# Editing a minibinder against TolB

The target is the translocation protein TolB from Enterobacteriaceae.

Target sequence: MVQKNGGQFPYELRVSDYDGYNQFLVHRSSQPLMSPAWSPDGSKLAYVTFESGRSALVVQTLANGAVRQIASFPQHNGAPAFSPDGSKLAFALSKTGSLNLYVMDLGSGQIRQVTNGRSNNTEPSWFPDSQNLAFTSDQAGRPQVYKVNINGGTPQRITWEGSQNQDADVSADGKNHGNGQLGRRSAAHCQTRSGSGWCTGSVINVFRRNAKSGT

Starting binder: ETEEEYLNRILDVRWDKKKKKFAVLYRNYKSYYDMDTGEFTDSSGTKITNIKLNRRALRFIYQLFLR

This is the structural model for those sequences.
């Protein structure tokens, strides 16, 4: 499983079965590839590229390799998450001066701003209804987890303990499986979501998503 | 807003192709994050030892690009 680093295109995004078999190269780049996120049916990956020097969001269809550019706004573009029904992609942009959440309707391509204000709002995670997001916000001074409806309304804080609460993962039944505070990781370890894959050096490998089992 | 908050607000995070590091842009300076070593350095390559500043920058990168 270890890939050699070096050459003109050292950064790779790969997919494999959970046991490491049937590895497939999704994309290779001279610049980092980050934040892979599966569509619910396992047919597509959203990820962040830095090929222009700035972050950009794309969605790639695995069967044919087709790449759709989702967002390439000034400043930051990141944190993609597909809705459970597959119809929407949530992501964070900072084009307004701070990180806020946006949702793209994947059928029409229309983008709606979901959060606003001057706090940093990111790390979106969908509730099973495909209508609500959990996310991390520093609007209370320290990061906390909030819930917001994608069609509007005031976000509601859902964590109240600890000095920092972030990177929430909402389970399929709508209950929150927060990771608590960010764990420390050495620079030698790849930075992927727990249990979603592995990486070594400049290579990220995500485990193949089975539509029957979900993530 | 304190002067420290103003000066230490992250204005941009870019990938620096030559250094192979993330450049974290502040109002009056840049810091560089090396994903392989986990260290922040200034433009001259000197290690930045301000732990609070480094943790905030790392959290920003993680929140945006790692989930």
């Amino acid at each position: 499983m270890v890939q050699k680093n070096g050459g003109q295109f050292p950064y790779e995004l790969r997919v494999s079965d959970y046991d490491g078999y049937n590895q497939f190269l999704v994309h290779r780049s001279s610049q980092p590839l980050m934040s892979p996120a599966w569509s619910p049916d396992g047919s597509k990956l959203a990820y962040v590229t830095f090929e222009s020097g700035r972050s950009a969001l794309v969605v790639q269809t695995l069967a044919n390799g087709a790449v759709r550019q989702i967002a390439s706004f000034p400043q930051h573009n990141g944190a993609p998450a597909f809705s459970p029904d597959g119809s929407k992609l949530a992501f964070a942009l900072s084009k307004t001066g701070s990180l806020n959440l946006y949702v793209m309707d994947l059928g029409s391509g229309q983008i709606r701003q979901v959060t606003n204000g001057r706090s940093n709002n990111t790390e979106p995670s969908w509730f099973p209804d495909s209508q609500n997001l959990a996310f991390t916000s520093d609007q209370a001074g320290r990061p906390q987890v909030y819930k917001v409806n994608i069609n509007g309304g005031t976000p509601q804080r859902i964590t109240w303990e600890g000095s920092q609460n972030q990177d929430a993962d909402v389970s399929a039944d709508g209950k929150n499986h927060g990771n608590g505070q960010l764990g420390r990781r050495s620079a030698a370890h790849c930075q992927t979501r727990s249990g979603s894959g592995w990486c070594t050096g400049s290579v990220i490998n995500v485990f193949r998503r089975n539509a029957k089992s979900g993530t | 807003e304190t002067e420290e908050e103003y000066l230490n607000r992250i204005l941009d995070v870019r990938w620096d192709k030559k250094k192979k590091k993330f450049a974290v842009l502040y109002r009056n300076y840049k810091s560089y994050y090396d994903m392989d070593t986990g260290e922040f350095t200034d433009s001259s390559g000197t290690k930045i030892t301000n732990i609070k500043l480094n943790r905030r920058a790392l959290r920003f990168i993680y929140q945006l690009f790692l989930r």

All structures and binding changes here are computed predictions, with none measured at the bench.

## K to G at position 17, F to E at position 22

What follows from editing a binder loop and its second strand together? Predicted affinity falls sharply, and the starting design remains the reference. K17 rests against target Q31, and F22 against target M34 and F50. The mutant cannot be placed reliably. A charge probably suits that greasy patch poorly, though either edit could be responsible.

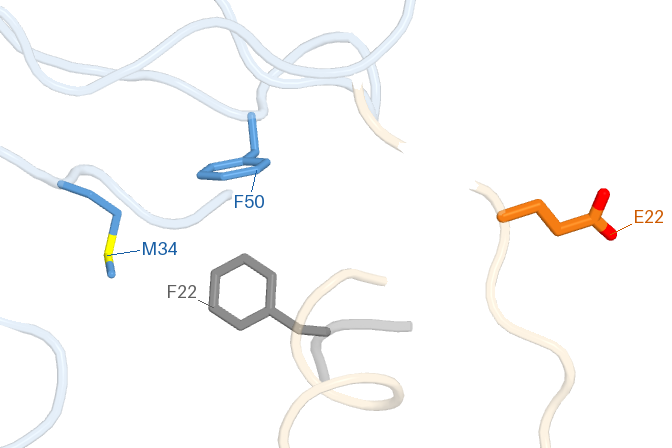
F to E at position 22 beside target M34 and F50, overlaid on the earlier pose, with the old side chain gray, the new one orange and target residues blue. Each close-up shows one of several predicted models, with close polar atoms joined by dashes; the text counts only contacts that most of the models share.

## R to F at position 14

How does an aromatic ring fare in the first strand? The mutant ranks far higher and becomes the reference. R14 only grazes target G53, and F14 only grazes target R54, so direct contact explains little. The benefit may come from a shift in pose: binder D12 gains a salt bridge to target R54 and a hydrogen bond to H76, while binder R67 bonds to the backbone of target P124.

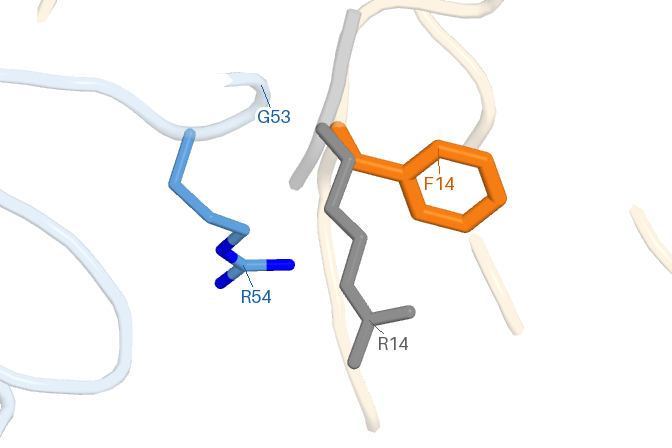
R to F at position 14, with target G53 and R54.

## L to Q at position 64, F to Y at position 65

What do two polar groups do to the second helix? The mutant scores far below the reference. L64 lies against target H76, G78 and L99, and F65 against target M34, V48, F50 and S55. With no dependable pose for the mutant, the two effects cannot be separated.

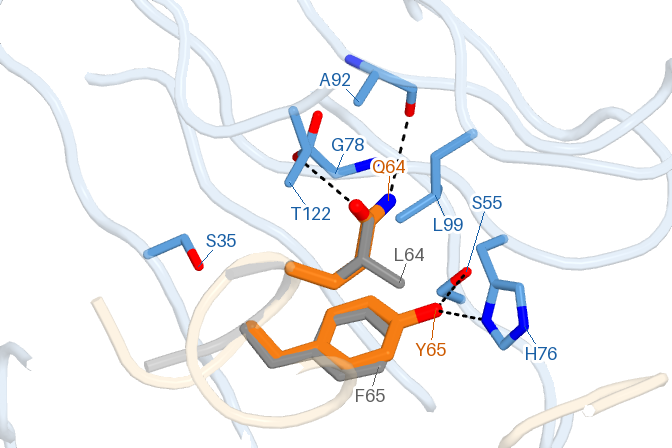
L to Q at position 64 and F to Y at position 65, with target residues including S55, H76 and L99.

## F to L at position 22

Can leucine stand in for this ring? The edit is predicted to be very damaging. L22 still touches target M34 and F50, although binder D12 loses its bond to target H76. The contacts hardly explain so large a drop; a broad, flat ring may simply fill the patch better.

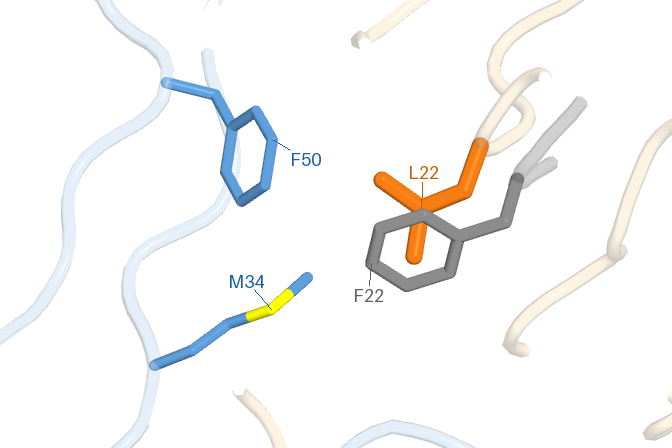
F to L at position 22, with target M34 and F50.

## L to Q at position 64

What does glutamine do by itself? The mutant is expected to be a much weaker binder. L64 nestles against target H76, G78 and L99 and shares a backbone hydrogen bond with A79. Q64 barely reaches the first three and loses that bond as the pose shifts, suggesting that this site prefers a nonpolar side chain.

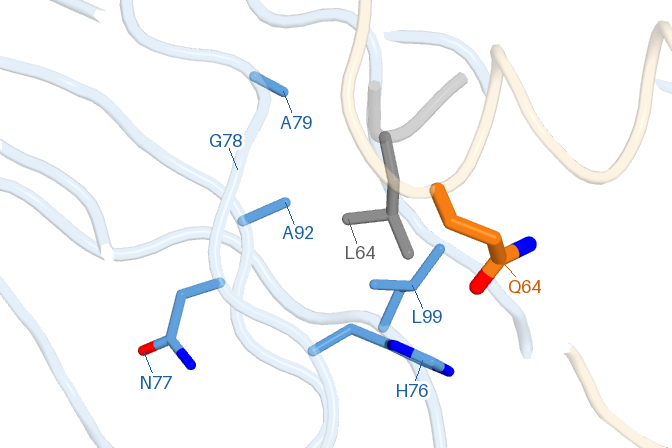
L to Q at position 64, with target H76, G78, A79 and L99.

## R to V at position 67

How does a small hydrophobic residue fare at the binder's tip? Predicted affinity falls steeply. R67 bonds to the backbone of target P124 and forms a salt bridge with D167. V67 touches target A79 and E123 but makes neither polar link, and the pose moves. Those losses apparently outweigh any relief from removing a positive charge near target R193.

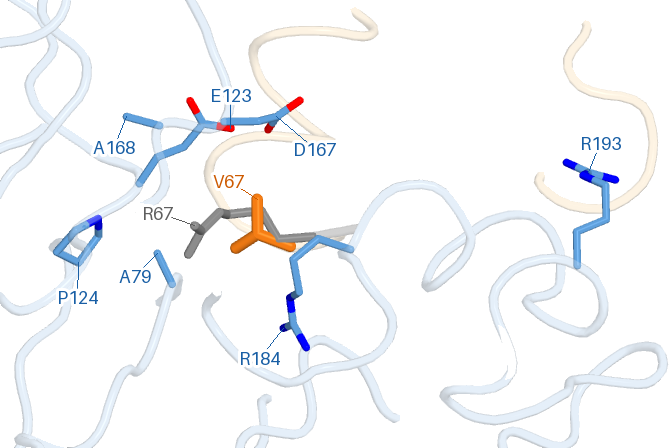
R to V at position 67, with target residues including E123, P124, D167 and R193.

## D to N at position 36, F to N at position 65

What happens with asparagine in both a loop and the second helix? The mutant ranks far lower. Binder position 36 has no steady target contact either way. In a shifted pose, N65 bonds to the backbone of target S35 but gives up the ring's packing against M34, V48, F50 and S55. That is the likelier cause, though the edits are not tested separately.

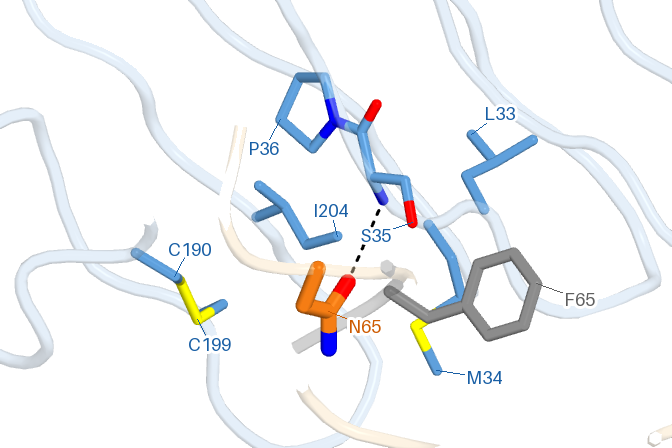
F to N at position 65 near target M34 and S35, with the old binder overlaid on the new pose.

## Q to A at position 63, F to Y at position 65

What comes of trimming one helix side chain and giving another a hydroxyl? The mutant scores above the reference and replaces it, so both edits carry forward. A63 keeps glutamine's contacts with target T122 and E123 but leaves L99. Y65 preserves the ring's packing and adds hydrogen bonds to target S55 and the S35 backbone. These may offset the binder's lost links to target D167, but neither edit can be credited alone.

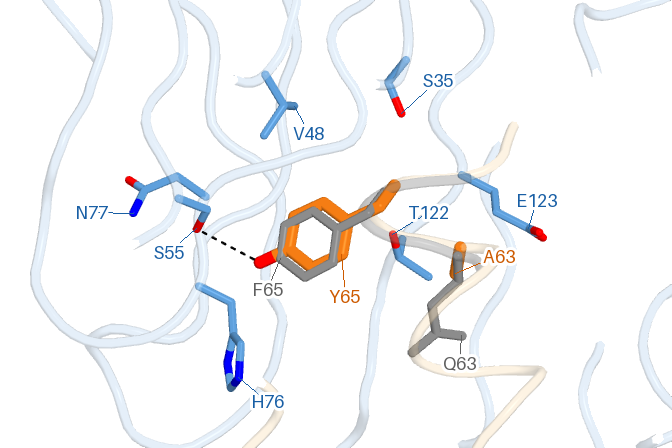
Q to A at position 63 and F to Y at position 65, with target residues including S35, S55, T122 and E123.

## W to M at position 15, F to V at position 22

Can aliphatic side chains replace two rings in the strands? The pair is predicted to be highly damaging, and no reliable pose emerges. W15 covers target P32 and F50, while F22 covers target M34 and F50. Smaller side chains probably leave this continuous hydrophobic surface underfilled.

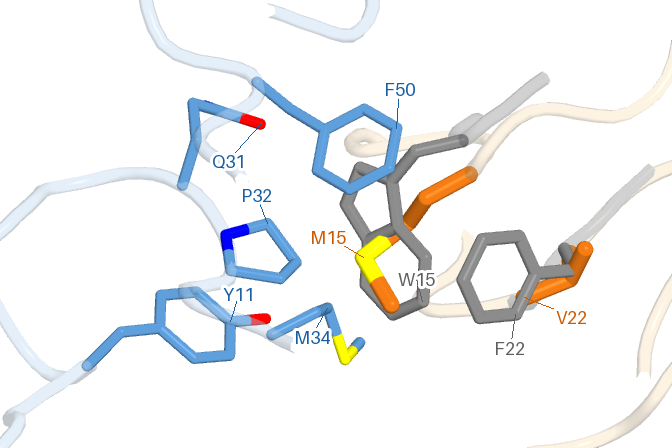
W to M at position 15 and F to V at position 22, overlaid on the earlier pose, with target residues including P32, M34 and F50.

## M to L at position 35, L to Q at position 64

How does a loop edit combine with glutamine in the helix? The mutant ranks far below the reference. Binder L35 still touches target M34 but loses methionine's packing on H189 and backbone bond to S186. Q64 keeps leucine's packing partners and bonds to target T122 and the A92 backbone, while binder A63 loses hold of T122. The share owed to L35 is unclear.

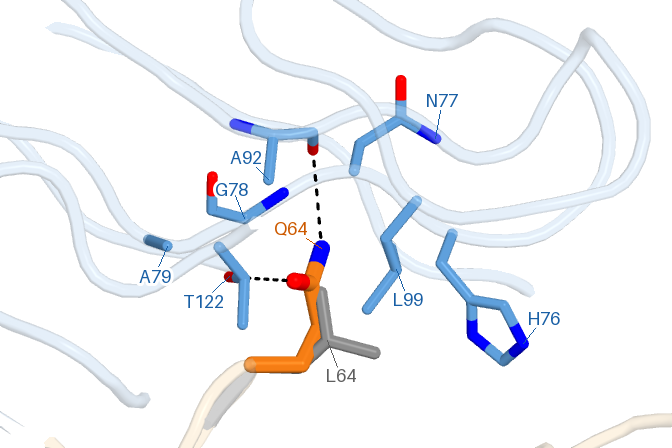
L to Q at position 64, with target residues including H76, A92, L99 and T122.

## L to Q at position 64, with A63 and Y65 present

Do the new neighbors change the response to glutamine? Predicted affinity again falls sharply. Q64 bonds to target A92 and T122, but the pose shifts, and leucine's backbone bond to target S35 and A63's contacts with T122 disappear. This edit alone suffices for a large drop, perhaps because new hydrogen bonds cannot repay the cost of taking an amide out of water.

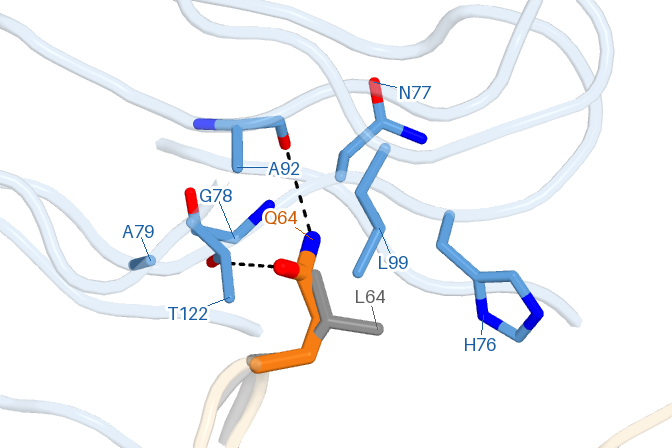
L to Q at position 64, with target residues including G78, A92, L99 and T122.

## D to Q at position 12, F to I at position 60

What if the first strand loses a charge and the second helix a ring? The mutant scores below the reference. Q12 makes no steady contact, whereas D12 engages target R54 and H76. I60 only brushes target H76 and L99, where F60 packs. The pose shifts, and either loss could account for the result.

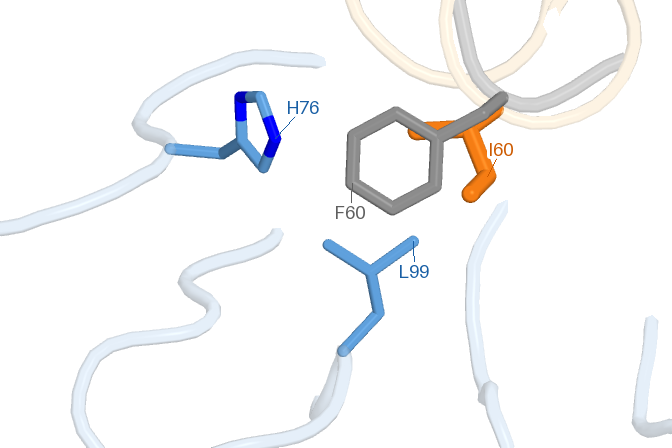
F to I at position 60, with target H76 and L99.

## Y to I at position 26

Does a second-strand residue without steady target contact matter? The mutant is expected to be a weaker binder. I26 makes no lasting contact either, yet the pose changes. The contacts leave this unexplained, though tyrosine may support the binder's fold.

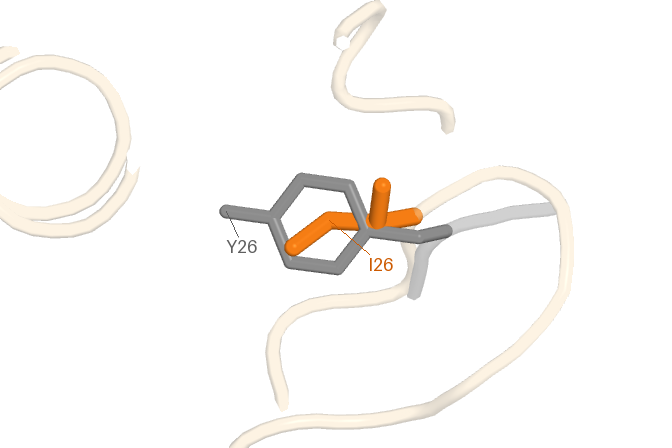
Y to I at position 26, with the old binder overlaid on the new pose and no target residue close enough to draw.

## G to K at position 38, L to Q at position 64

What does a fourth-strand lysine do alongside glutamine? The mutant ranks much lower. G38 skims target S186, and K38 merely skims target S194. Q64 again bonds to target A92 and T122 while binder A63 loses T122. This resembles glutamine alone, so lysine offers no evident rescue.

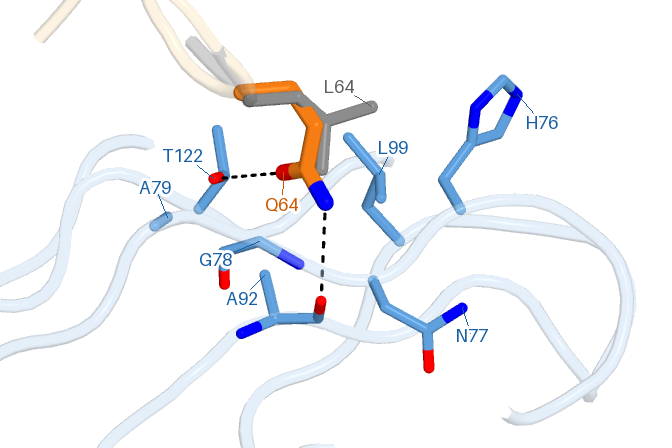
L to Q at position 64, with target residues including H76, G78, A92 and T122.

## W to Y at position 15, F to I at position 60

How do smaller side chains fare in the first strand and second helix? Predicted affinity falls heavily, and the mutant has no trustworthy pose. W15 lies on target P32 and F50, and F60 on target H76 and L99. Shrinking both plausibly loosens two patches at once.

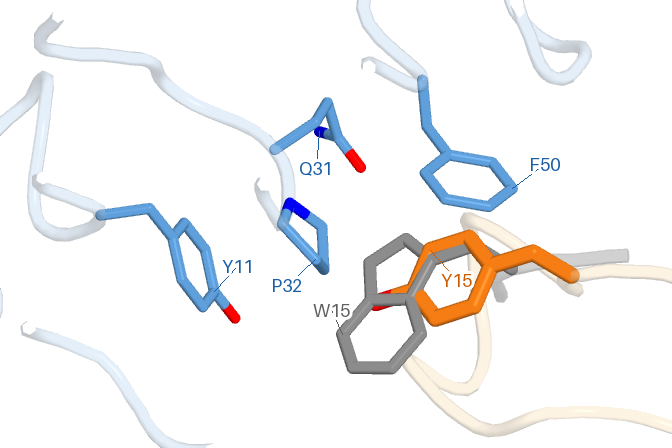
W to Y at position 15, with target Y11, Q31, P32 and F50.

## What TolB wants from a binder

The best design carries R to F at position 14, Q to A at position 63 and F to Y at position 65. It ranks far above the start, with a confidently predicted interface.

Final binder: ETEEEYLNRILDVFWDKKKKKFAVLYRNYKSYYDMDTGEFTDSSGTKITNIKLNRRALRFIYALYLR

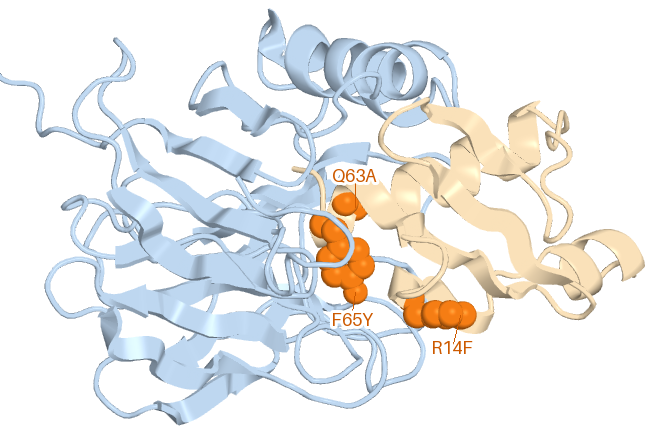
The whole final complex, with the target pale blue, the binder pale orange and side chains that differ from the start as orange spheres.

The predictions favor aromatic binder residues over target P32, M34, V48 and F50: W15, F22 and a ring at position 65, where tyrosine, paired with A63, also bonds to target S55. Against target H76 and L99, they favor binder L64 and probably F60. Binder D12 and R67 supply polar links to target R54 and P124, respectively, while F14 and Y26 seem to help indirectly.

They argue against glutamine at binder position 64, leucine at 22, valine at 67 and isoleucine at 26. Shrinking the rings at 15, 60 and 65 also looks unfavorable, though that evidence comes only from paired edits.